The target is a MOSC domain-containing protein from the Rhizobium/Agrobacterium group, or possibly one domain of it.

Target sequence: MCMREIGRVAEVWRYPVSSVGGEALADIAVSPQGVAGDRRFGLFDRATGLAAAPEKEPRWRPALFLDGAGGDAAMPQIRFPDGAALWLDDSALEERLTAHFGFYAGVGVYDGVLEGGDLRFPVISNRYTTAPLHLVTTASLDHLAGIGAFSELDRRRFRPSVLIESFDGEGFVENDWIGRTLRIGGTEIAVTEPTRRCGMTLLAQPGVVEDPNVLRTIMRHNGRNFGAYGTPSAESRIAVGDPVYAES

The binder is a 94-residue minibinder, starting from: GLEEEYVGLSKEELEKALTEYQNKKADEYVKPYLNEKDFKKIKEKLDNELHNIQNIYITLREKSGDSEADLIKEALEEIDELVERYEKKVKAAQ

The predicted pose of the binder on its target:
Amino acid sequence: MCMREIGRVAEVWRYPVSSVGGEALADIAVSPQGVAGDRRFGLFDRATGLAAAPEKEPRWRPALFLDGAGGDAAMPQIRFPDGAALWLDDSALEERLTAHFGFYAGVGVYDGVLEGGDLRFPVISNRYTTAPLHLVTTASLDHLAGIGAFSELDRRRFRPSVLIESFDGEGFVENDWIGRTLRIGGTEIAVTEPTRRCGMTLLAQPGVVEDPNVLRTIMRHNGRNFGAYGTPSAESRIAVGDPVYAES
Amino acid sequence: GLEEEYVGLSKEELEKALTEYQNKKADEYVKPYLNEKDFKKIKEKLDNELHNIQNIYITLREKSGDSEADLIKEALEEIDELVERYEKKVKAAQ
């Protein structure tokens, strides 16, 4: 099996709160279960018990203007548009969320309390049962921007775990990796399937306009896929600047 | 073609028309291969994906200078492809 250096890690991201913006980090801890601390928490309507769905329900779109952040994967903060950051267990948090959304919104835990859960949070319906790494390349971003004539195509639309700066290759290069292995630094990654995209990609975020042509272009030119899912073989860390190798 | 019959519909009317179009296609091309319980599951998946198609093309109709008939035609094509994908999946499982 011949491995070729095809790029380097440009960015690594973590999304502690579903539907909410994430944070770029210097490095992330990964395992076969995905990114440590990723998507453990979610927002929900306290009146109905239903989880946030910005891509389906316009009233939840303000979630995309919040960021989930914090160096501790166990207890992140939410950063509001005015710059205020509150820990998820802050007694004032739900009042601030309710003001932000205009209806009674709360924070819950997806994975439940059984595996070291946190009794401070209600358990909410699991919208996501596994969290493989979302791999996106600069080549794919550039290719999509060219096809759709986007002057600027923000990677945040795609919520990548790892953004790879490609040295070579044009087009949707992740498609060539499906069923193969990457090595990112010392981390071996099985690339399992293309990442199917939804309406989240067209929605507005800070500095990013609502643009249906983004999802339209992906749907028409790449079967609604953009990027690929990858599963680490073991516990490891991935850092900005790590070399990326692909099977040749 | 059929896209011209949908030109000028309100948002709600167009959403309903696209939903009815998908339902008709699913009844014709997917339903025959499934029992009622399994068809209901596939229908939920089709409806979830339809929301993306509706969201794209209704928003483009409001925001772009593209021909409404052309946008609707594309939406119908995407629904056709969506239903065809599920037809292939259910046939392969037999």
């Amino acid at each position: 099996m011949c491995m070729r250096e095809i790029g380097r890690v440009a960015e690594v991201w973590r999304y502690p709160v579903s539907s909410v913006g994430g944070e770029a980090l210097a490095d992330i801890a990964v395992s076969p279960q995905g990114v440590a601390g990723d998507r453990r928490f979610g927002l929900f309507d306290r009146a109905t018990g239903l989880a946030a769905a910005p891509e389906k329900e316009p009233r939840w779109r303000p979630a995309l203007f919040l960021d989930g952040a914090g160096g501790d994967a166990a207890m992140p903060q939410i950063r509001f548009p005015d710059g205020a950051a509150l820990w998820l267990d802050d007694s004032a948090l739900e009042e601030r969320l309710t003001a932000h959304f205009g209806f009674y919104a709360g924070v819950g835990v997806y994975d439940g309390v059984l595996e070291g859960g946190d009794l401070r949070f209600p358990v909410i319906s699991n919208r996501y049962t596994t969290a493989p790494l979302h791999l996106v390349t600069t080549a794919s971003l550039d290719h999509l921007a060219g096809i759709g004539a986007f002057s600027e195509l923000d990677r945040r639309r795609f919520r990548p775990s790892v953004l790879i700066e490609s040295f070579d290759g044009e087009g949707f290069v992740e498609n060539d990796w499906i069923g193969r292995t990457l090595r990112i630094g010392g981390t071996e990654i099985a690339v399992t399937e293309p990442t199917r995209r939804c309406g989240m990609t067209l929605l507005a975020q800070p500095g990013v306009v609502e643009d249906p042509n983004v999802l339209r272009t992906i749907m028409r030119h790449n079967g609604r896929n953009f990027g690929a899912y990858g599963t680490p073989s073991a516990e490891s860390r991935i850092a900005v600047g790590d070399p990326v190798y692909a099977e040749s | 073609g059929l896209e011209e019959e949908y030109v000028g519909l309100s948002k709600e009317e167009l959403e309903k028309a696209l939903t009815e179009y998908q339902n008709k296609k699913a009844d014709e091309y997917v339903k025959p291969y499934l029992n009622e319980k399994d068809f209901k599951k596939i229908k939920e998946k089709l409806d979830n994906e339809l929301h993306n198609i509706q969201n794209i093309y209704i928003t483009l109709r409001e925001k772009s200078g593209d021909s409404e008939a052309d946008l609707i035609k594309e939406a119908l094509e995407e629904i056709d492809e969506l239903v065809e994908r599920y037809e292939k999946k259910v046939k392969a499982a037999q």

The target site combines a nonpolar patch (L202, P212, L215, M219) with charged residues, including R196, E210, R216, R220 and R224. The binder meets it mainly through helices 3 and 4. Every structure and every effect on binding described here is a computational prediction, not a measurement.

## Mutant 1: R61M

Q: Say whether R61M raises predicted binding.

A: It doesn't; it lowers it. The binder's R61, on helix 3, has no stable contact with the target, and the mutant cannot be placed reliably, so contacts don't explain the loss. The starting sequence remains the working design.

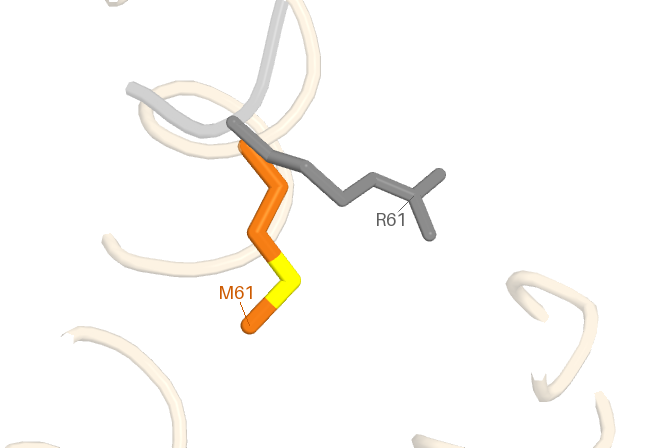
R61M, with the old side chain gray and the new one orange; target residues, blue in close-ups, are too distant to appear. These views use one predicted model apiece and draw its polar contacts as dashes; some don't hold up in repeat predictions, and the text doesn't count them.

## Mutant 2: E74R

Q: What is your verdict on E74R: a help, a hindrance, or neither for predicted binding?

A: A large hindrance. E74, on binder helix 4, forms a salt bridge with target R216 and rests against R220. The mutant has no dependable bound position, plausibly because these arginines repel the new one.

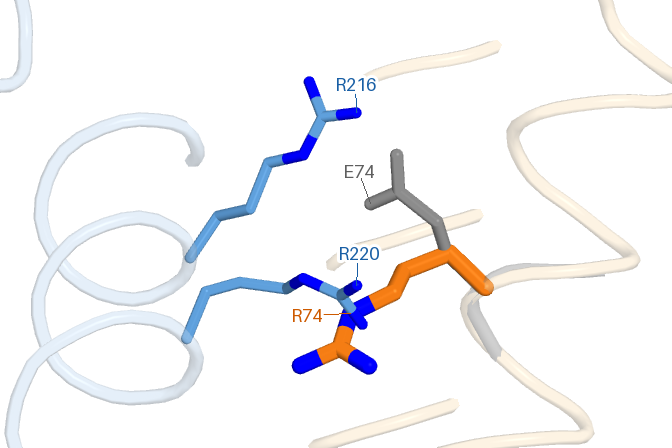
E74R laid onto the earlier design's pose, with target R216 and R220.

## Mutant 3: I56V

Q: Is I56V a favourable change for predicted binding?

A: Yes, favourable, and it enters the working design. On helix 3, valine touches target L215, R216 and M219 just as isoleucine does, while binder N52 gains contact with target R224. The smaller side chain may let the helix settle more comfortably.

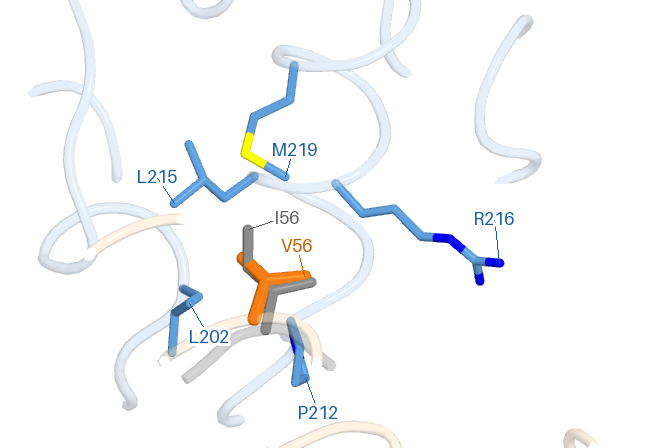
I56V with target L202, P212, L215, R216 and M219.

## Mutant 4: E77K

Q: Does E77K improve predicted binding?

A: No, it makes it far worse. E77, on helix 4, pairs with target R220, whereas lysine finds no lasting partner. Binder E78 also loses its salt bridge to R220, suggesting that the reversed charge disturbs its neighbour too.

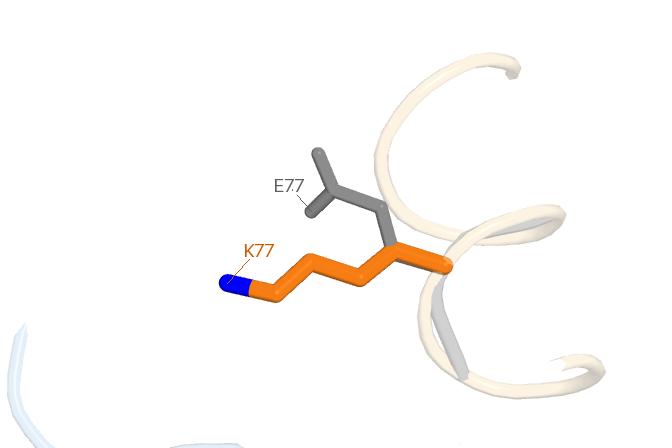
E77K, with the old binder laid onto the new pose and no target residue near enough to draw.

## Mutant 5: N55L and D66E

Q: Say whether N55L with D66E raises predicted binding.

A: It does, greatly, and both join the working design. On helix 3, N55 only grazes target E55, G199 and L202, while leucine nestles against G199 and L202. Binder loop position 66 keeps its salt bridge to target R216. Better nonpolar packing is a plausible reason, but neither mutation is tested alone.

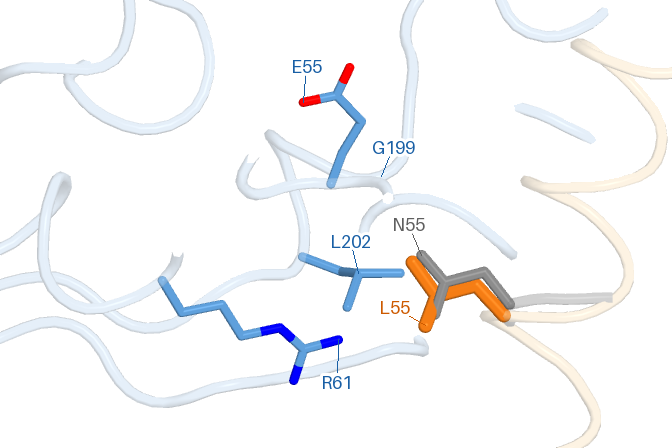
N55L with target E55, R61, G199 and L202.

## Mutant 6: N48L and L55E

Q: Are N48L and L55E together a help, a hindrance, or neither for predicted binding?

A: A large hindrance. On helix 3, position 48 trades a faint contact with target K56 for one with R196. Position 55 gives up packing against target G199 and L202 for a salt bridge to R61. Binder H51, N52 and Y57 lose contacts, though E49 gains packing. Charge may suit position 55 poorly, but N48L could share the blame.

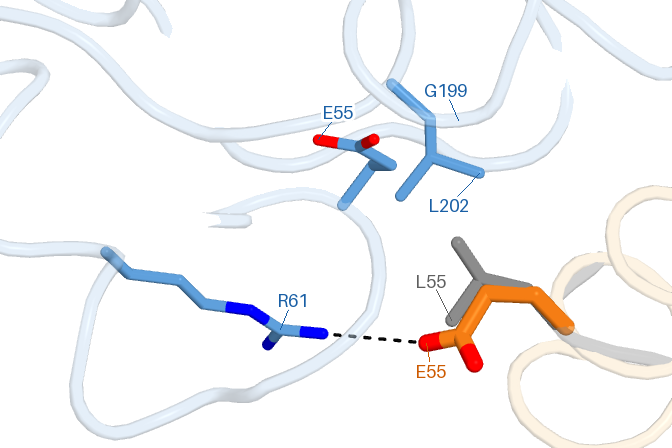
L55E with target E55, R61, G199 and L202.

## Mutant 7: V56F

Q: Could you say whether V56F is favourable for predicted binding?

A: No, it is strongly unfavourable. V56 sits against target L215, R216 and M219, and with phenylalanine no reliable complex emerges. Since valine also outperforms isoleucine, space here seems limited.

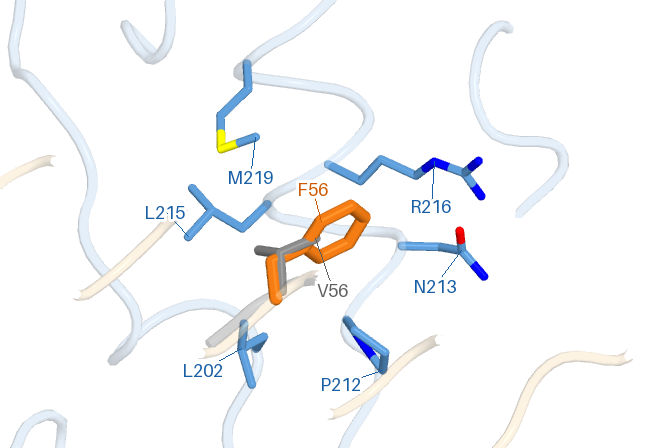
V56F laid onto the earlier design's pose, with target residues including L215, R216 and M219.

## Mutant 8: N52D

Q: Does N52D improve predicted binding?

A: Yes, and it joins the working design. On helix 3, aspartate retains asparagine's contacts with target C198 and R224 and its hydrogen bond to the G199 backbone, and adds a salt bridge to R224. Complementary charge in a similar shape probably outweighs the lost hydrogen bond between binder H51 and the target E55 backbone.

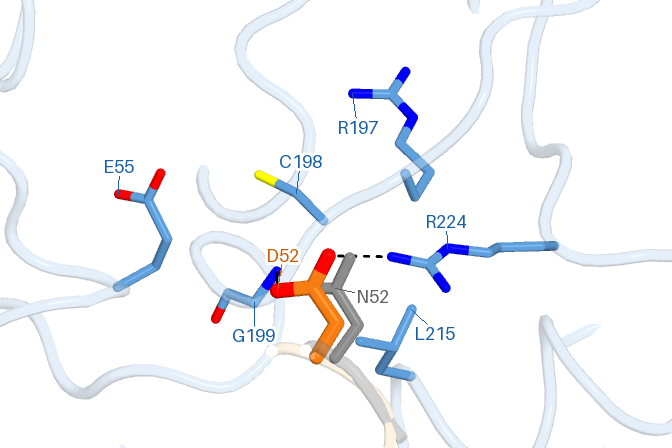
N52D with target residues including C198, G199 and R224.

## Mutant 9: N48D and E78F

Q: Say whether N48D with E78F raises predicted binding.

A: It doesn't; binding is about flat, and neither is kept. Position 48 exchanges a hydrogen bond to target K56 for salt bridges with K56 and R196. On helix 4, F78 still lies against target M219 and R220 but cannot form glutamate's salt bridge to R220. Nearby, target R196 swaps its bridge with binder E49 for one with D52. Gains and losses may cancel.

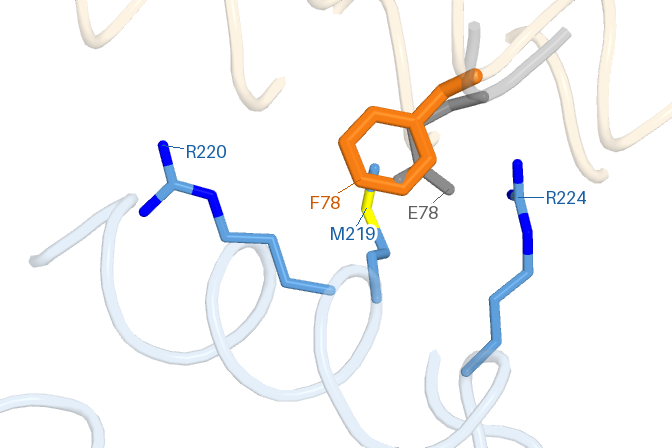
E78F with target M219, R220 and R224.

## Mutant 10: E81P

Q: What is your verdict on E81P for predicted binding: help, hindrance, or neither?

A: Neither, really, so the working design stands. Neither residue at this helix 4 position engages the target consistently. Proline generally strains helices, and binder E49 loses its salt bridge to target R224, yet no clear penalty appears.

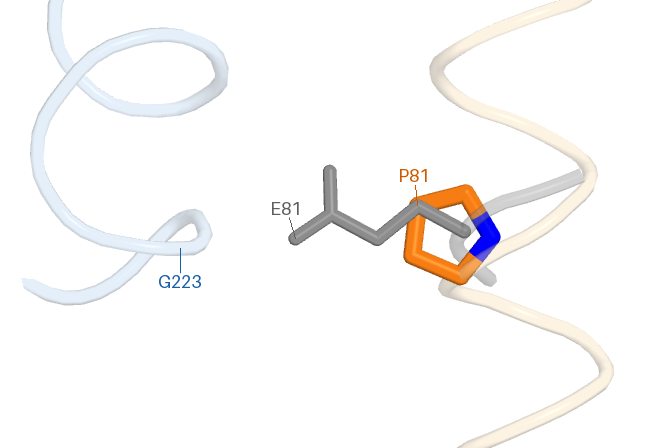
E81P with target G223.

## Mutant 11: L60Y

Q: Is L60Y a favourable change for predicted binding?

A: It is roughly neutral and is not kept. On helix 3, L60 touches target P212 and R216. Tyrosine instead lies against L202, E210 and P212 and hydrogen-bonds to target R61 and E210. Binder H51, Y57 and K63 gain contacts, while T59 leaves target P212. The new arrangement seems merely an equivalent fit.

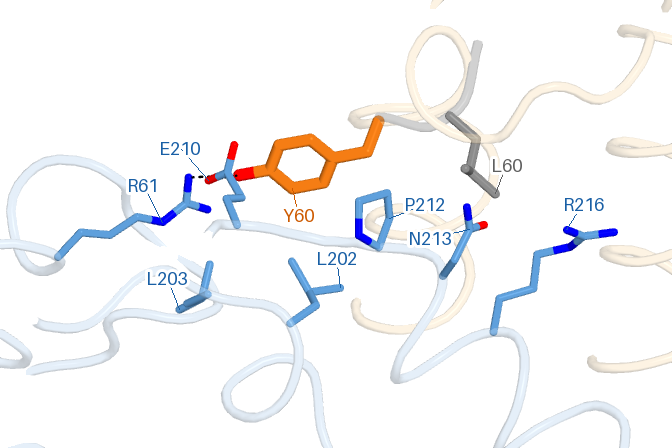
L60Y with target residues including R61, L202, E210, P212 and R216.

## Mutant 12: R85M

Q: Does R85M improve predicted binding?

A: No, it's roughly neutral, and R85 stays. On helix 4, methionine preserves contact with target R196 while removing a positive charge beside it. That repulsion apparently costs little.

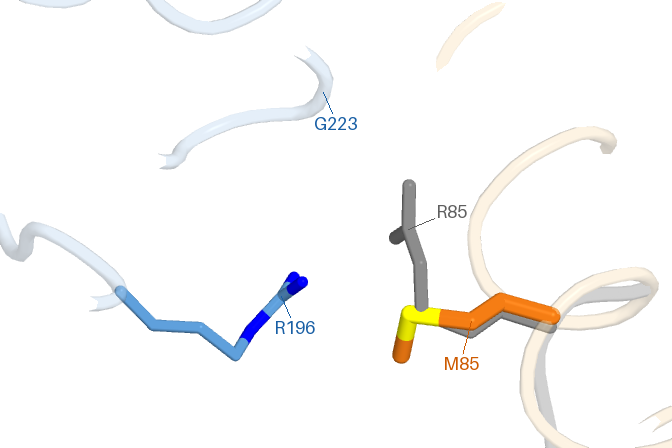
R85M with target R196 and G223.

## Mutant 13: E66Q and E74S

Q: Say whether E66Q with E74S raises predicted binding.

A: It doesn't; it lowers it sharply. Binder E66 forms a salt bridge with target R216, and E74 with R216 and R220, but their uncharged replacements scarcely reach these partners. Binder E77 also loses its bridge to R220. Lost charge pairing is the likely cause, though each mutation's share is unknown.

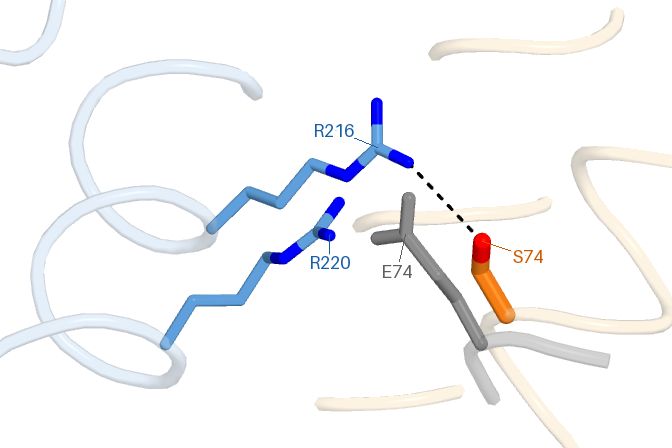
E74S with target R216 and R220.

## Mutant 14: I53M

Q: Is I53M a help, a hindrance, or neither for predicted binding?

A: A hindrance. On helix 3, I53 only brushes target M219 and R224. Methionine makes fuller contact with M219, but binder D52 and R85 lose their packing against target R224 and R196, respectively. The local gain may come at the expense of the surrounding fit.

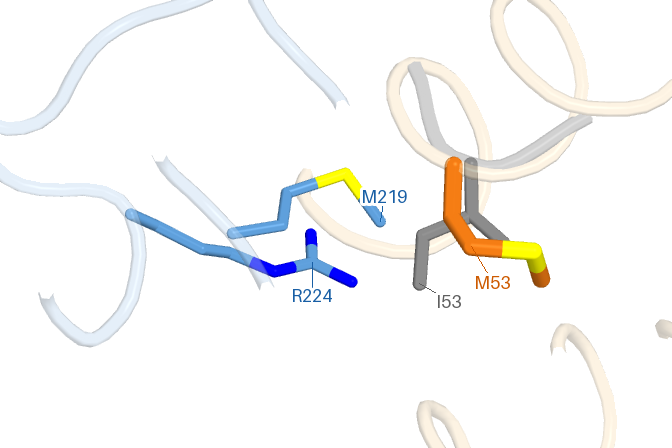
I53M with target M219 and R224.

## What the predictions favour

The best design is mutant 8, which carries N52D, N55L, I56V and D66E and is predicted to bind far better than the start.

Final sequence: GLEEEYVGLSKEELEKALTEYQNKKADEYVKPYLNEKDFKKIKEKLDNELHDIQLVYITLREKSGESEADLIKEALEEIDELVERYEKKVKAAQ

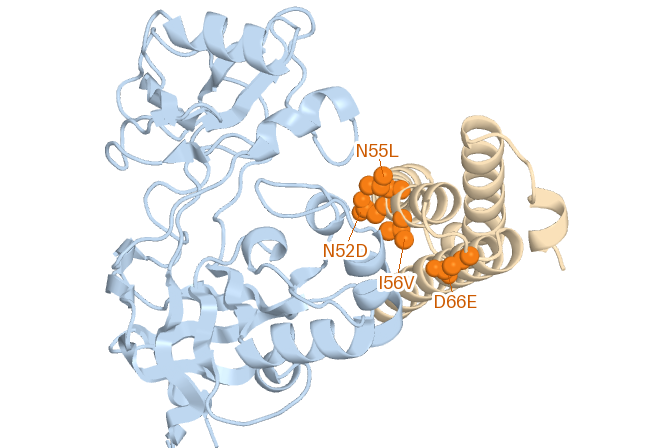
The final complex, with the target pale blue, the binder pale orange and side chains that differ from the start as orange spheres.

On binder helix 3, the predictions favour nonpolar side chains sized to the target's patch: a small valine at 56 against L215 and M219 and, on evidence from paired mutations only, leucine at 55 against L202. Position 60 accepts leucine or tyrosine.

Around this patch, they favour acidic binder residues facing the target's arginines: aspartate at 52 for R224, and glutamates at 66, 74 and 77 for R216 and R220. Binder E49 and K63 also form salt bridges, though neither is varied, while positions 81 and 85 tolerate the replacements tried.

The predictions argue against positive charge at binder positions 74 or 77, a bulky ring at 56, and methionine at 53 or 61. They also disfavour removing the charges at 66 and 74 together, and combining leucine at 48 with glutamate at 55.